Designing a minibinder against ribosomal protein bL12

The target is the bacterial large ribosomal subunit protein bL12: MTIDEIIEAIEKLTVSELAELVKKLEDKFGVTAAAPVAVAAAPVAGAAAGAAQEEKTEFDVVLKSFGQNKIQVIKVVREITGLGLKEAKDLVEKAGSPDAVIKSGVSKEEAEEIKKKLEEAGAEVELK

The starting design is a 63-residue minibinder: SSAKRMTLMILEAMLKRAEKLIKETQEALREDPERRKEYEEMLKFLEDLAFRIMAIHDTVANQ

Modelled complex:
């Protein structure tokens, strides 16, 4: 059985078959839902520090809604923040709360770039 | 390694499958709201599967 045949079979799994496969792989790799592992940090390059101006030069990116594609929004949040999976999921699930701050104290350019990425994933975002 | 790469490809295919099932369940919910509770329970279950797949993927990728 080739890799392509395996992938094709995966694309046809029922919900129960997919659940069984997830369980078997969790057991194989020793993964449990209760043990979030800190991702070995690739340094998030947050070194684009423009000098702050007297005007509002620092923005907070707040998640208002994760929309229809929560999984994709979580993936994007993990890329932006460097958070572990559990932490990113918890943050995205706060959408609409003032606590749902994806990133704070960033330049207008960075805030708009982050907003664009989240909106491409289907999220609603506010810059404050 | 080839085995690590193949394992990650399998996990990515599994995640795509979970995402497709979520999308289909959401569409079914919009078209048949009389069974809303059943579809919402299925969505929670599928979302949990997707998160578990991503957790396995992270573990394998970092080994």
């Amino acid at each position: 059985m080739t890799i392509d045949e395996i992938i094709e079979a995966i694309e046809k799994l029922t919900v129960s078959e997919l659940a069984e496969l997830v369980k078997k792989l969790e057991d194989k790799f020793g993964v449990t839902a209760a043990a979030p592992v800190a991702v070995a940090a690739a340094p998030v390059a947050g070194a684009a520090a423009g000098a702050a101006q007297e005007e509002k030069t620092e923005f907070d990116v707040v998640l208002k809604s994760f929309g229809q594609n929560k999984i994709q929004v979580i993936k994007v949040v993990r890329e932006i923040t460097g958070l572990g999976l559990k932490e990113a999921k918890d943050l995205v699930e706060k959408a609409g709360s003032p606590d749902a701050v994806i990133k704070s104290g960033v330049s207008k350019e960075e805030a708009e770039e982050i907003k664009k990425k989240l909106e491409e994933a289907g999220a609603e975002v506010e810059l404050k | 390694s080839s085995a690590k790469r193949m394992t990650l490809m399998i996990l990515e295919a599994m995640l795509k499958r979970a995402e497709k099932l979520i999308k289909e369940t959401q569409e079914a919910l919009r078209e048949d709201p009389e069974r809303r509770k059943e579809y919402e329970e299925m969505l929670k279950f599928l979302e949990d599967l997707a998160f578990r797949i991503m957790a396995i993927h992270d573990t394998v990728a970092n080994q």

Every structure and binding outcome here is a computational prediction, and none comes from an experiment.

Would Q26E/F51D hurt how this binder sticks to the target? No, it likely has no real effect. On the binder's first helix, Q26 gives up a hydrogen bond to the backbone of target Q68, and its replacement sits near the like-charged target E87. On the second helix, F51 trades packing against target I71, I74 and K89 for an aspartate salt bridge to target R78. Binder L15 gains packing, while salt bridges to target K70 and K75 disappear. These changes may cancel out, and the starting design remains the parent sequence.

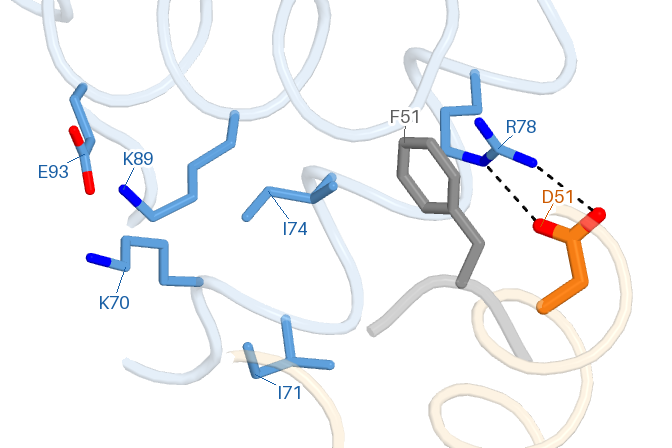
F51D near target I71, I74, R78 and K89, with the old side chain in gray, the new one in orange and target residues in blue. In every panel, a dashed line is a polar contact in that particular model; the discussion ignores those that don't recur across predictions.

Is E47Y/H57Q something I'd regret ordering, binding-wise? No, it is predicted to improve binding. On the second helix, E47 forms a salt bridge with target K70, whereas tyrosine rests against both K70 and I71. An aromatic ring plausibly suits the isoleucine and the hydrocarbon stem of the lysine. Binder position 57 has no lasting contact before or after, though its contribution cannot be separated out. Both substitutions enter the parent sequence.

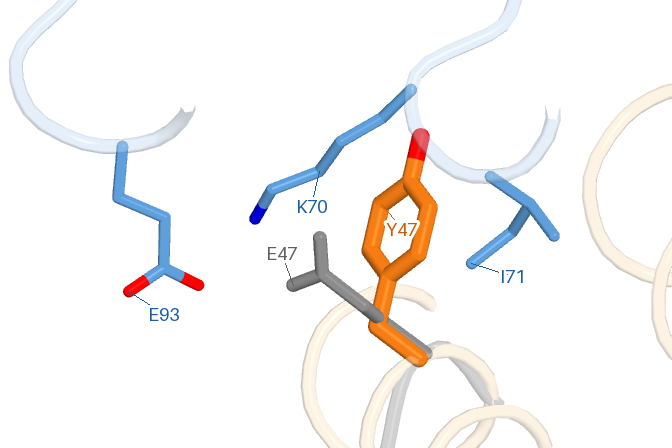
E47Y beside target K70 and I71.

Suppose L21H/Q26E/F51N were introduced into the binder. What would happen to its binding? It would probably weaken. Histidine at first-helix position 21 keeps the contact with target V15, adds target T14 and hydrogen bonds to the backbone of target L13. However, binder position 26 loses its bond to target Q68, and position 51 lets go of target K89. The losses seem to outweigh the gain, and the parent sequence stays as it is.

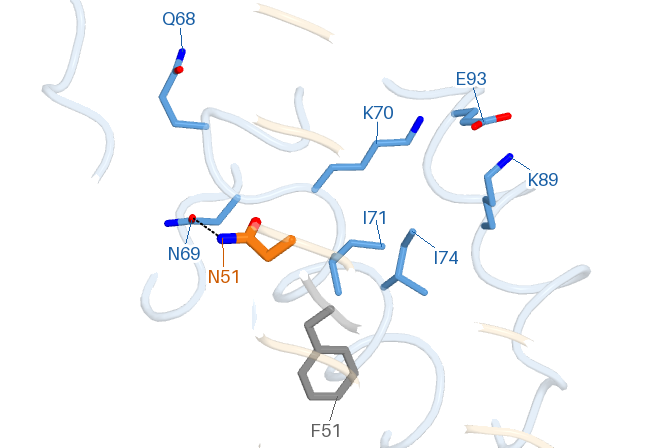
F51N with target I71, I74 and K89.

Imagine a variant that differs from the parent sequence only by E19F/Y39H/F51Q. How would its affinity compare? Its predicted affinity is far lower. On the first helix, E19 lies against target I71 and pairs with target K75, while F19 finds no stable partner here. Binder Q51 only grazes target S104, and position 39 has no lasting contact in either form. The binder shifts, pulling its Y47 off target K70 and I71 and its A50 off I71. Losing that patch may explain the drop, and the variant is discarded.

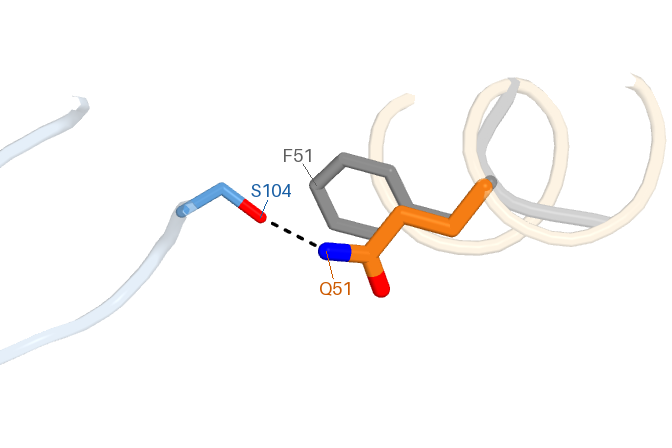
F51Q near target S104, with the old binder overlaid on the new pose.

Does S2E/Q26E/F51Q make this a weaker binder? Yes, it is predicted to be much weaker. Binder position 2 stays out of the interface. Binder E26 replaces the bond to target Q68 with a salt bridge to target R78, but also approaches the negative target E79. Binder Q51 touches target I71 where F51 touched K89, and binder A50 loses I71. These mixed changes do not readily explain so large a drop, and none is kept.

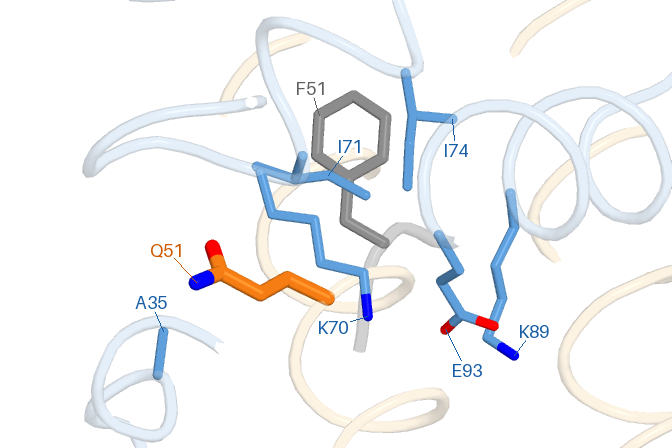
F51Q among target K70, I71, I74 and K89.

If we make Q26E alone, do we lose affinity? Yes, computed affinity falls. The hydrogen bond to the backbone of target Q68 disappears, as does the contact between binder M54 and target I71. Glutamine can donate a hydrogen bond and a charged glutamate cannot, which may be what matters. This cost could contribute to the earlier losses involving Q26E, although it is not apparent alongside F51D in the starting design. The parent sequence keeps Q26.

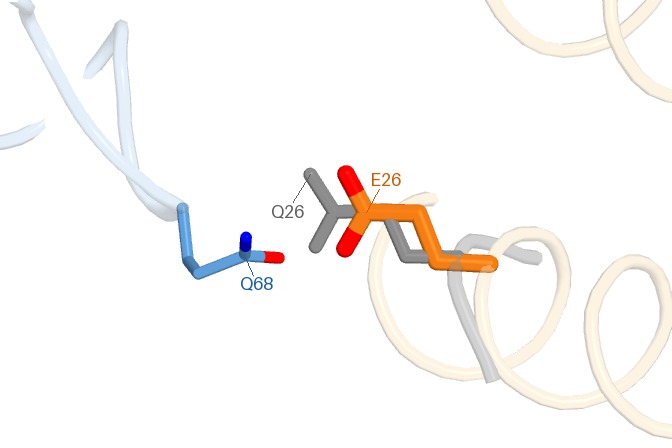
Q26E beside target Q68.

Would Q26H/F45D/Y47W hurt the binder's hold on the target? Yes, it's predicted to hurt. Binder W47 covers target K70 and I71 as tyrosine does, but H26 lacks the bond to target Q68. On the second helix, F45D removes a ring from target V15 and A19, a nonpolar surface that probably has little use for a carboxylate. New contacts from binder E12 to target K75 and binder L15 to target I71 apparently do not compensate, so the variant is dropped.

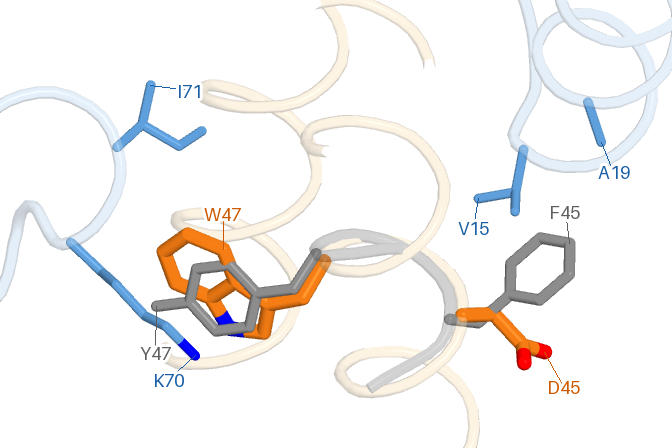
Y47W and F45D with target V15, A19, K70 and I71.

Would I regret ordering A18K/A55P? Probably, since predicted binding gets far worse. Binder A18, on the first helix, only brushes target L18, and A55, on the second, brushes target V31 and L85. The variant cannot be placed reliably on the target, so there are no new contacts to interpret. Proline may disrupt the helix, and lysine may bring bulk and charge too near a nonpolar surface. Either could be responsible, and both alanines stay.

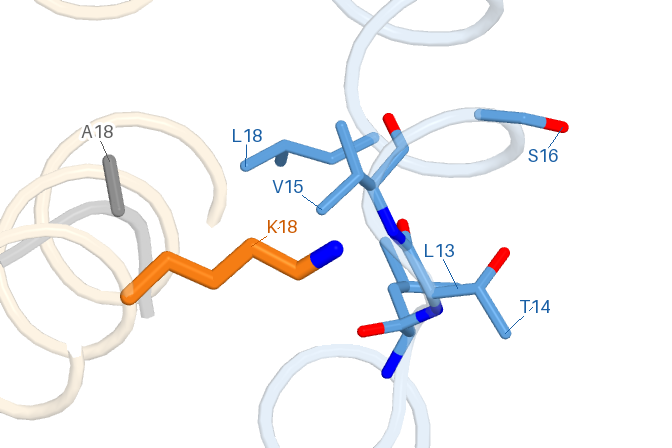
A18K near target V15 and L18, with the variant overlaid on the earlier design's pose.

Suppose we introduce E19F/L21H/F51G. What happens to binding? It would likely improve. Binder F19 gives up the salt bridge to target K75 but settles against target I71, I74, L85 and K89. Binder H21 again adds target T14 and the backbone of L13, while G51 only grazes target L85. Binder Y47 moves from target K70 and I71 to L85, K86 and K89, and binder L15 and K16 pick up I71.

Both E19F and L21H appear in earlier variants that fare worse, so context matters. One reading is that removing the side chain at 51 lets F19 occupy the patch that F51 covers in the starting design, while glutamine does not make that room. No variant isolates this effect, and all three substitutions join the parent sequence together.

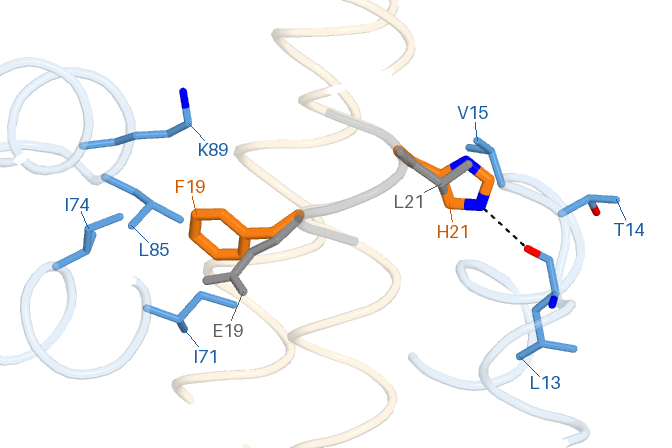
E19F and L21H with target L13, T14, V15, I71, I74, L85 and K89, with the old binder overlaid on the new pose.

Picture the parent sequence with only R17Q/R52K changed. How does its affinity compare? It is expected to be far lower. On the first helix, Q17 preserves arginine's hydrogen bonds to the backbone of target E11 and L13, but loses contact with target K12. On the second, K52 still lies against target V22 and E26, but no longer forms the salt bridge to E26. Arginine's reach and broad charged tip may matter at either site, though the contact changes look modest for such a loss. Both arginines are retained.

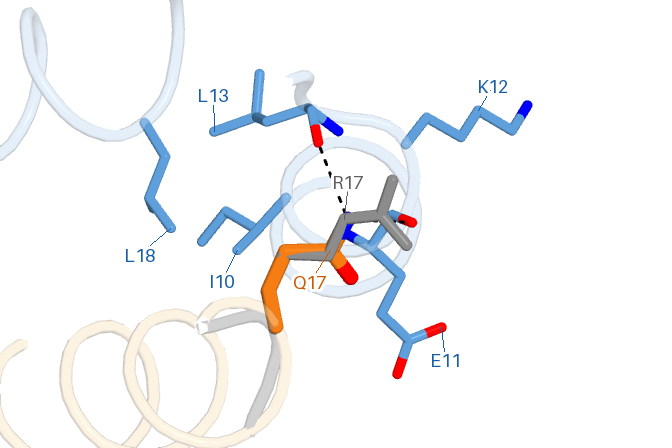
R17Q near target E11, K12, L13 and L18, with the old binder overlaid on the new pose.

Does Y47N/G51K/Q57H weaken the binder? Yes, modelled binding is far weaker. Binder Y47 loses its packing against target L85, K86 and K89, and Q57 loses the hydrogen bond it now makes to target K75. None of the replacements finds a steady partner. The binder shifts, its F19 slips off target I74 and K89, and its Q26 loses its current hydrogen bond, also to K89. A lysine at 51 may be unwelcome near so many positive target residues, but the blame cannot be divided. The parent sequence is unchanged.

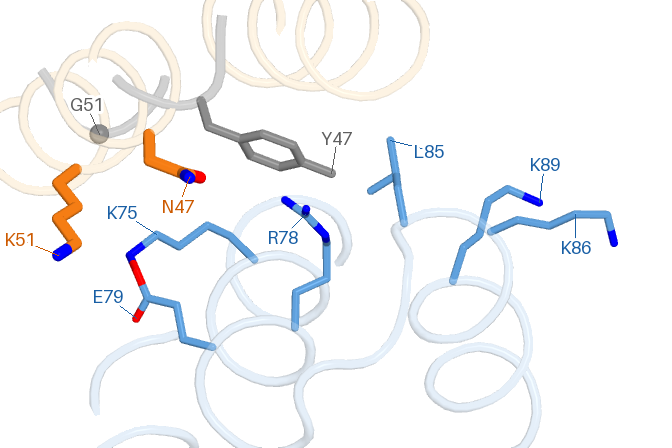
Y47N and G51K with target K75, R78, L85, K86 and K89.

If we make R17Y/H21W, do we lose affinity? Yes, predicted affinity falls. Binder Y17 still bonds to the backbone of target E11 and L13, but trades packing against target K12 and L18 for I10 and L13. Binder W21 keeps only target V15, losing T14 and histidine's backbone hydrogen bond. Binder A13 and M42 also lose target I10 and V15, respectively, which suggests that the bulky rings disturb the nearby fit. Neither substitution is kept.

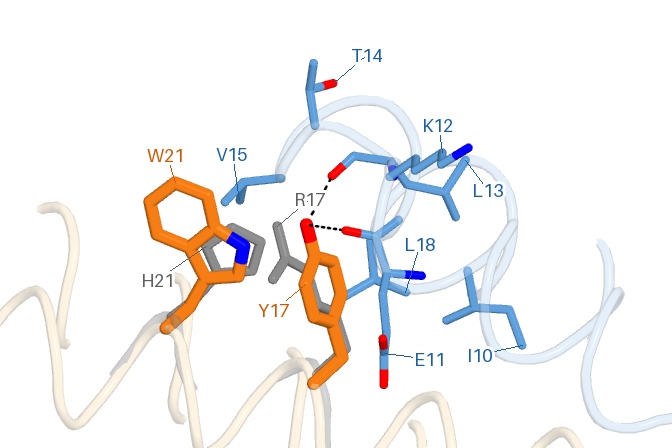
R17Y and H21W beside target I10 through V15 and L18.

Would M9V hurt how the binder sticks? No, it likely makes little difference. Methionine and valine both touch target I7 from this first-helix position, although binder I10 loses target I3 in the variant. A shorter nonpolar side chain seems sufficient here, but without a clear gain the parent sequence keeps M9.

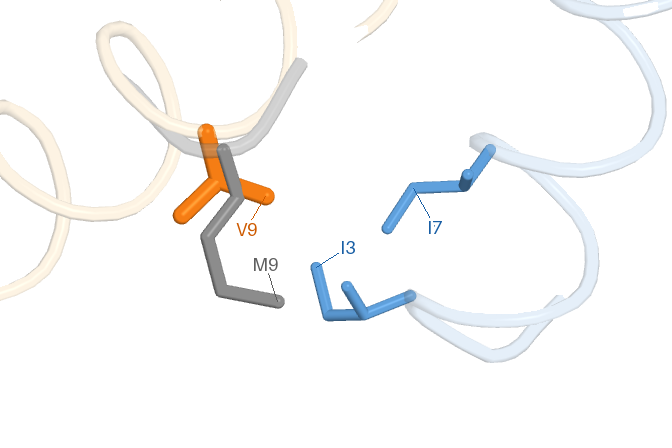
M9V with target I3 and I7.

Is Y47E/M54W/I56K an order I'd regret? Probably, because computed binding gets much worse. All three sites are on the second helix. In the parent sequence, Y47 covers target L85, K86 and K89, M54 meets target K75, R78 and L85, and I56 rests against target L25, E26 and V31. The variant has no dependable predicted placement, so any explanation is tentative. Putting charges at two packing positions and a large ring at a third may spoil the fit, and the variant is set aside.

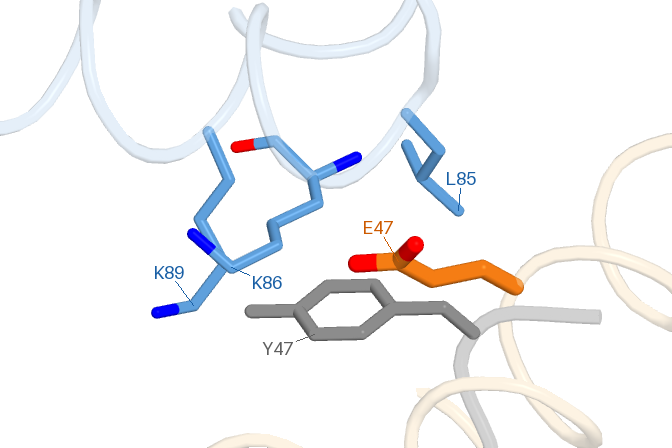
Y47E near target L85, K86 and K89, with the variant overlaid on the earlier design's pose.

Suppose K23D were introduced. What would happen to binding? It would likely improve. On the first helix, K23 has no lasting target contact, whereas aspartate forms a salt bridge with target K89, and neighboring binder I22 gains packing against the same lysine. D23 also sits near the negative target E93, but the attraction appears to outweigh that repulsion. As the only change, K23D earns the credit and enters the parent sequence.

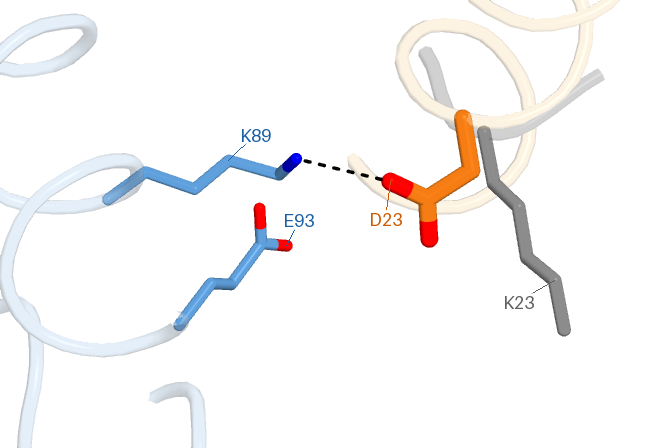
K23D with target K89 and E93.

Imagine a variant that differs only by M42F. How would its affinity compare? It is predicted to be roughly unchanged. Phenylalanine at this second-helix position touches target V15 just as methionine does, while binder F45 loses target A19. The ring finds no additional partner, which may be why it brings no benefit, and M42 stays.

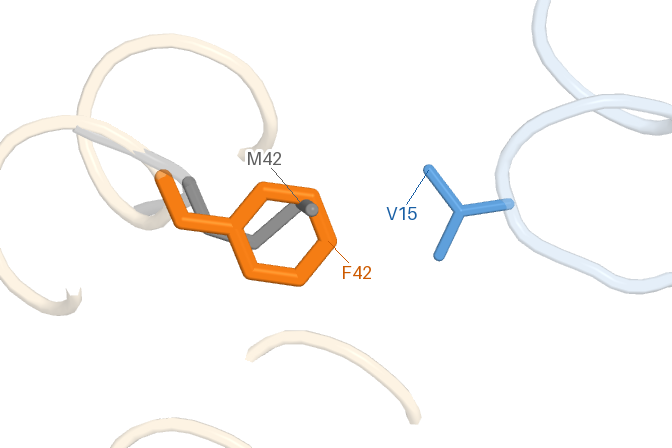
M42F beside target V15.

The best design overall carries E19F/L21H/K23D/E47Y/F51G/H57Q. It has a confidently modelled interface and is predicted to bind far better than the start. Its sequence is: SSAKRMTLMILEAMLKRAFKHIDETQEALREDPERRKEYEEMLKFLYDLAGRIMAIQDTVANQ

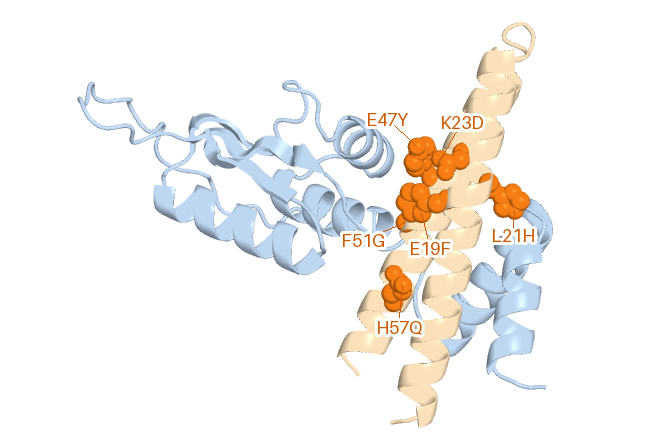
The whole final complex, with the target in pale blue, the binder in pale orange and side chains that differ from the start as orange spheres.

For this target, the predictions favor a broad nonpolar face spread over two helices. Binder M6, M9, I10, A13 and M14 cover target I3, I6, I7, I10 and the stretch from L18 to L25. Binder M42, F45, L46, L49, I53, I56 and V60 follow the target surface from V15 to V31. Most of these positions are never varied, so their role is inferred from contacts. Positions 9 and 42 tolerate the nonpolar alternatives tried. Around this core, the predictions favor binder R17 and H21 for hydrogen bonds to the target backbone, and R52 for a salt bridge to target E26.

Against the target's lysine-rich patch from I71 to K89, the favored combination is aromatic side chains at binder positions 19 and 47, glycine at 51 and methionine at 54. Binder D23 and Q26 add polar contacts to target K89, and Q57 bonds to target K75. The predictions argue against glutamate at 26 and, less certainly because the substitutions come in groups, against charges at packing positions 45 and 56, removing the ring at 47, replacing the arginines, tryptophan at 21 or 54, glutamine or lysine at 51, lysine at 18, and proline within the second helix.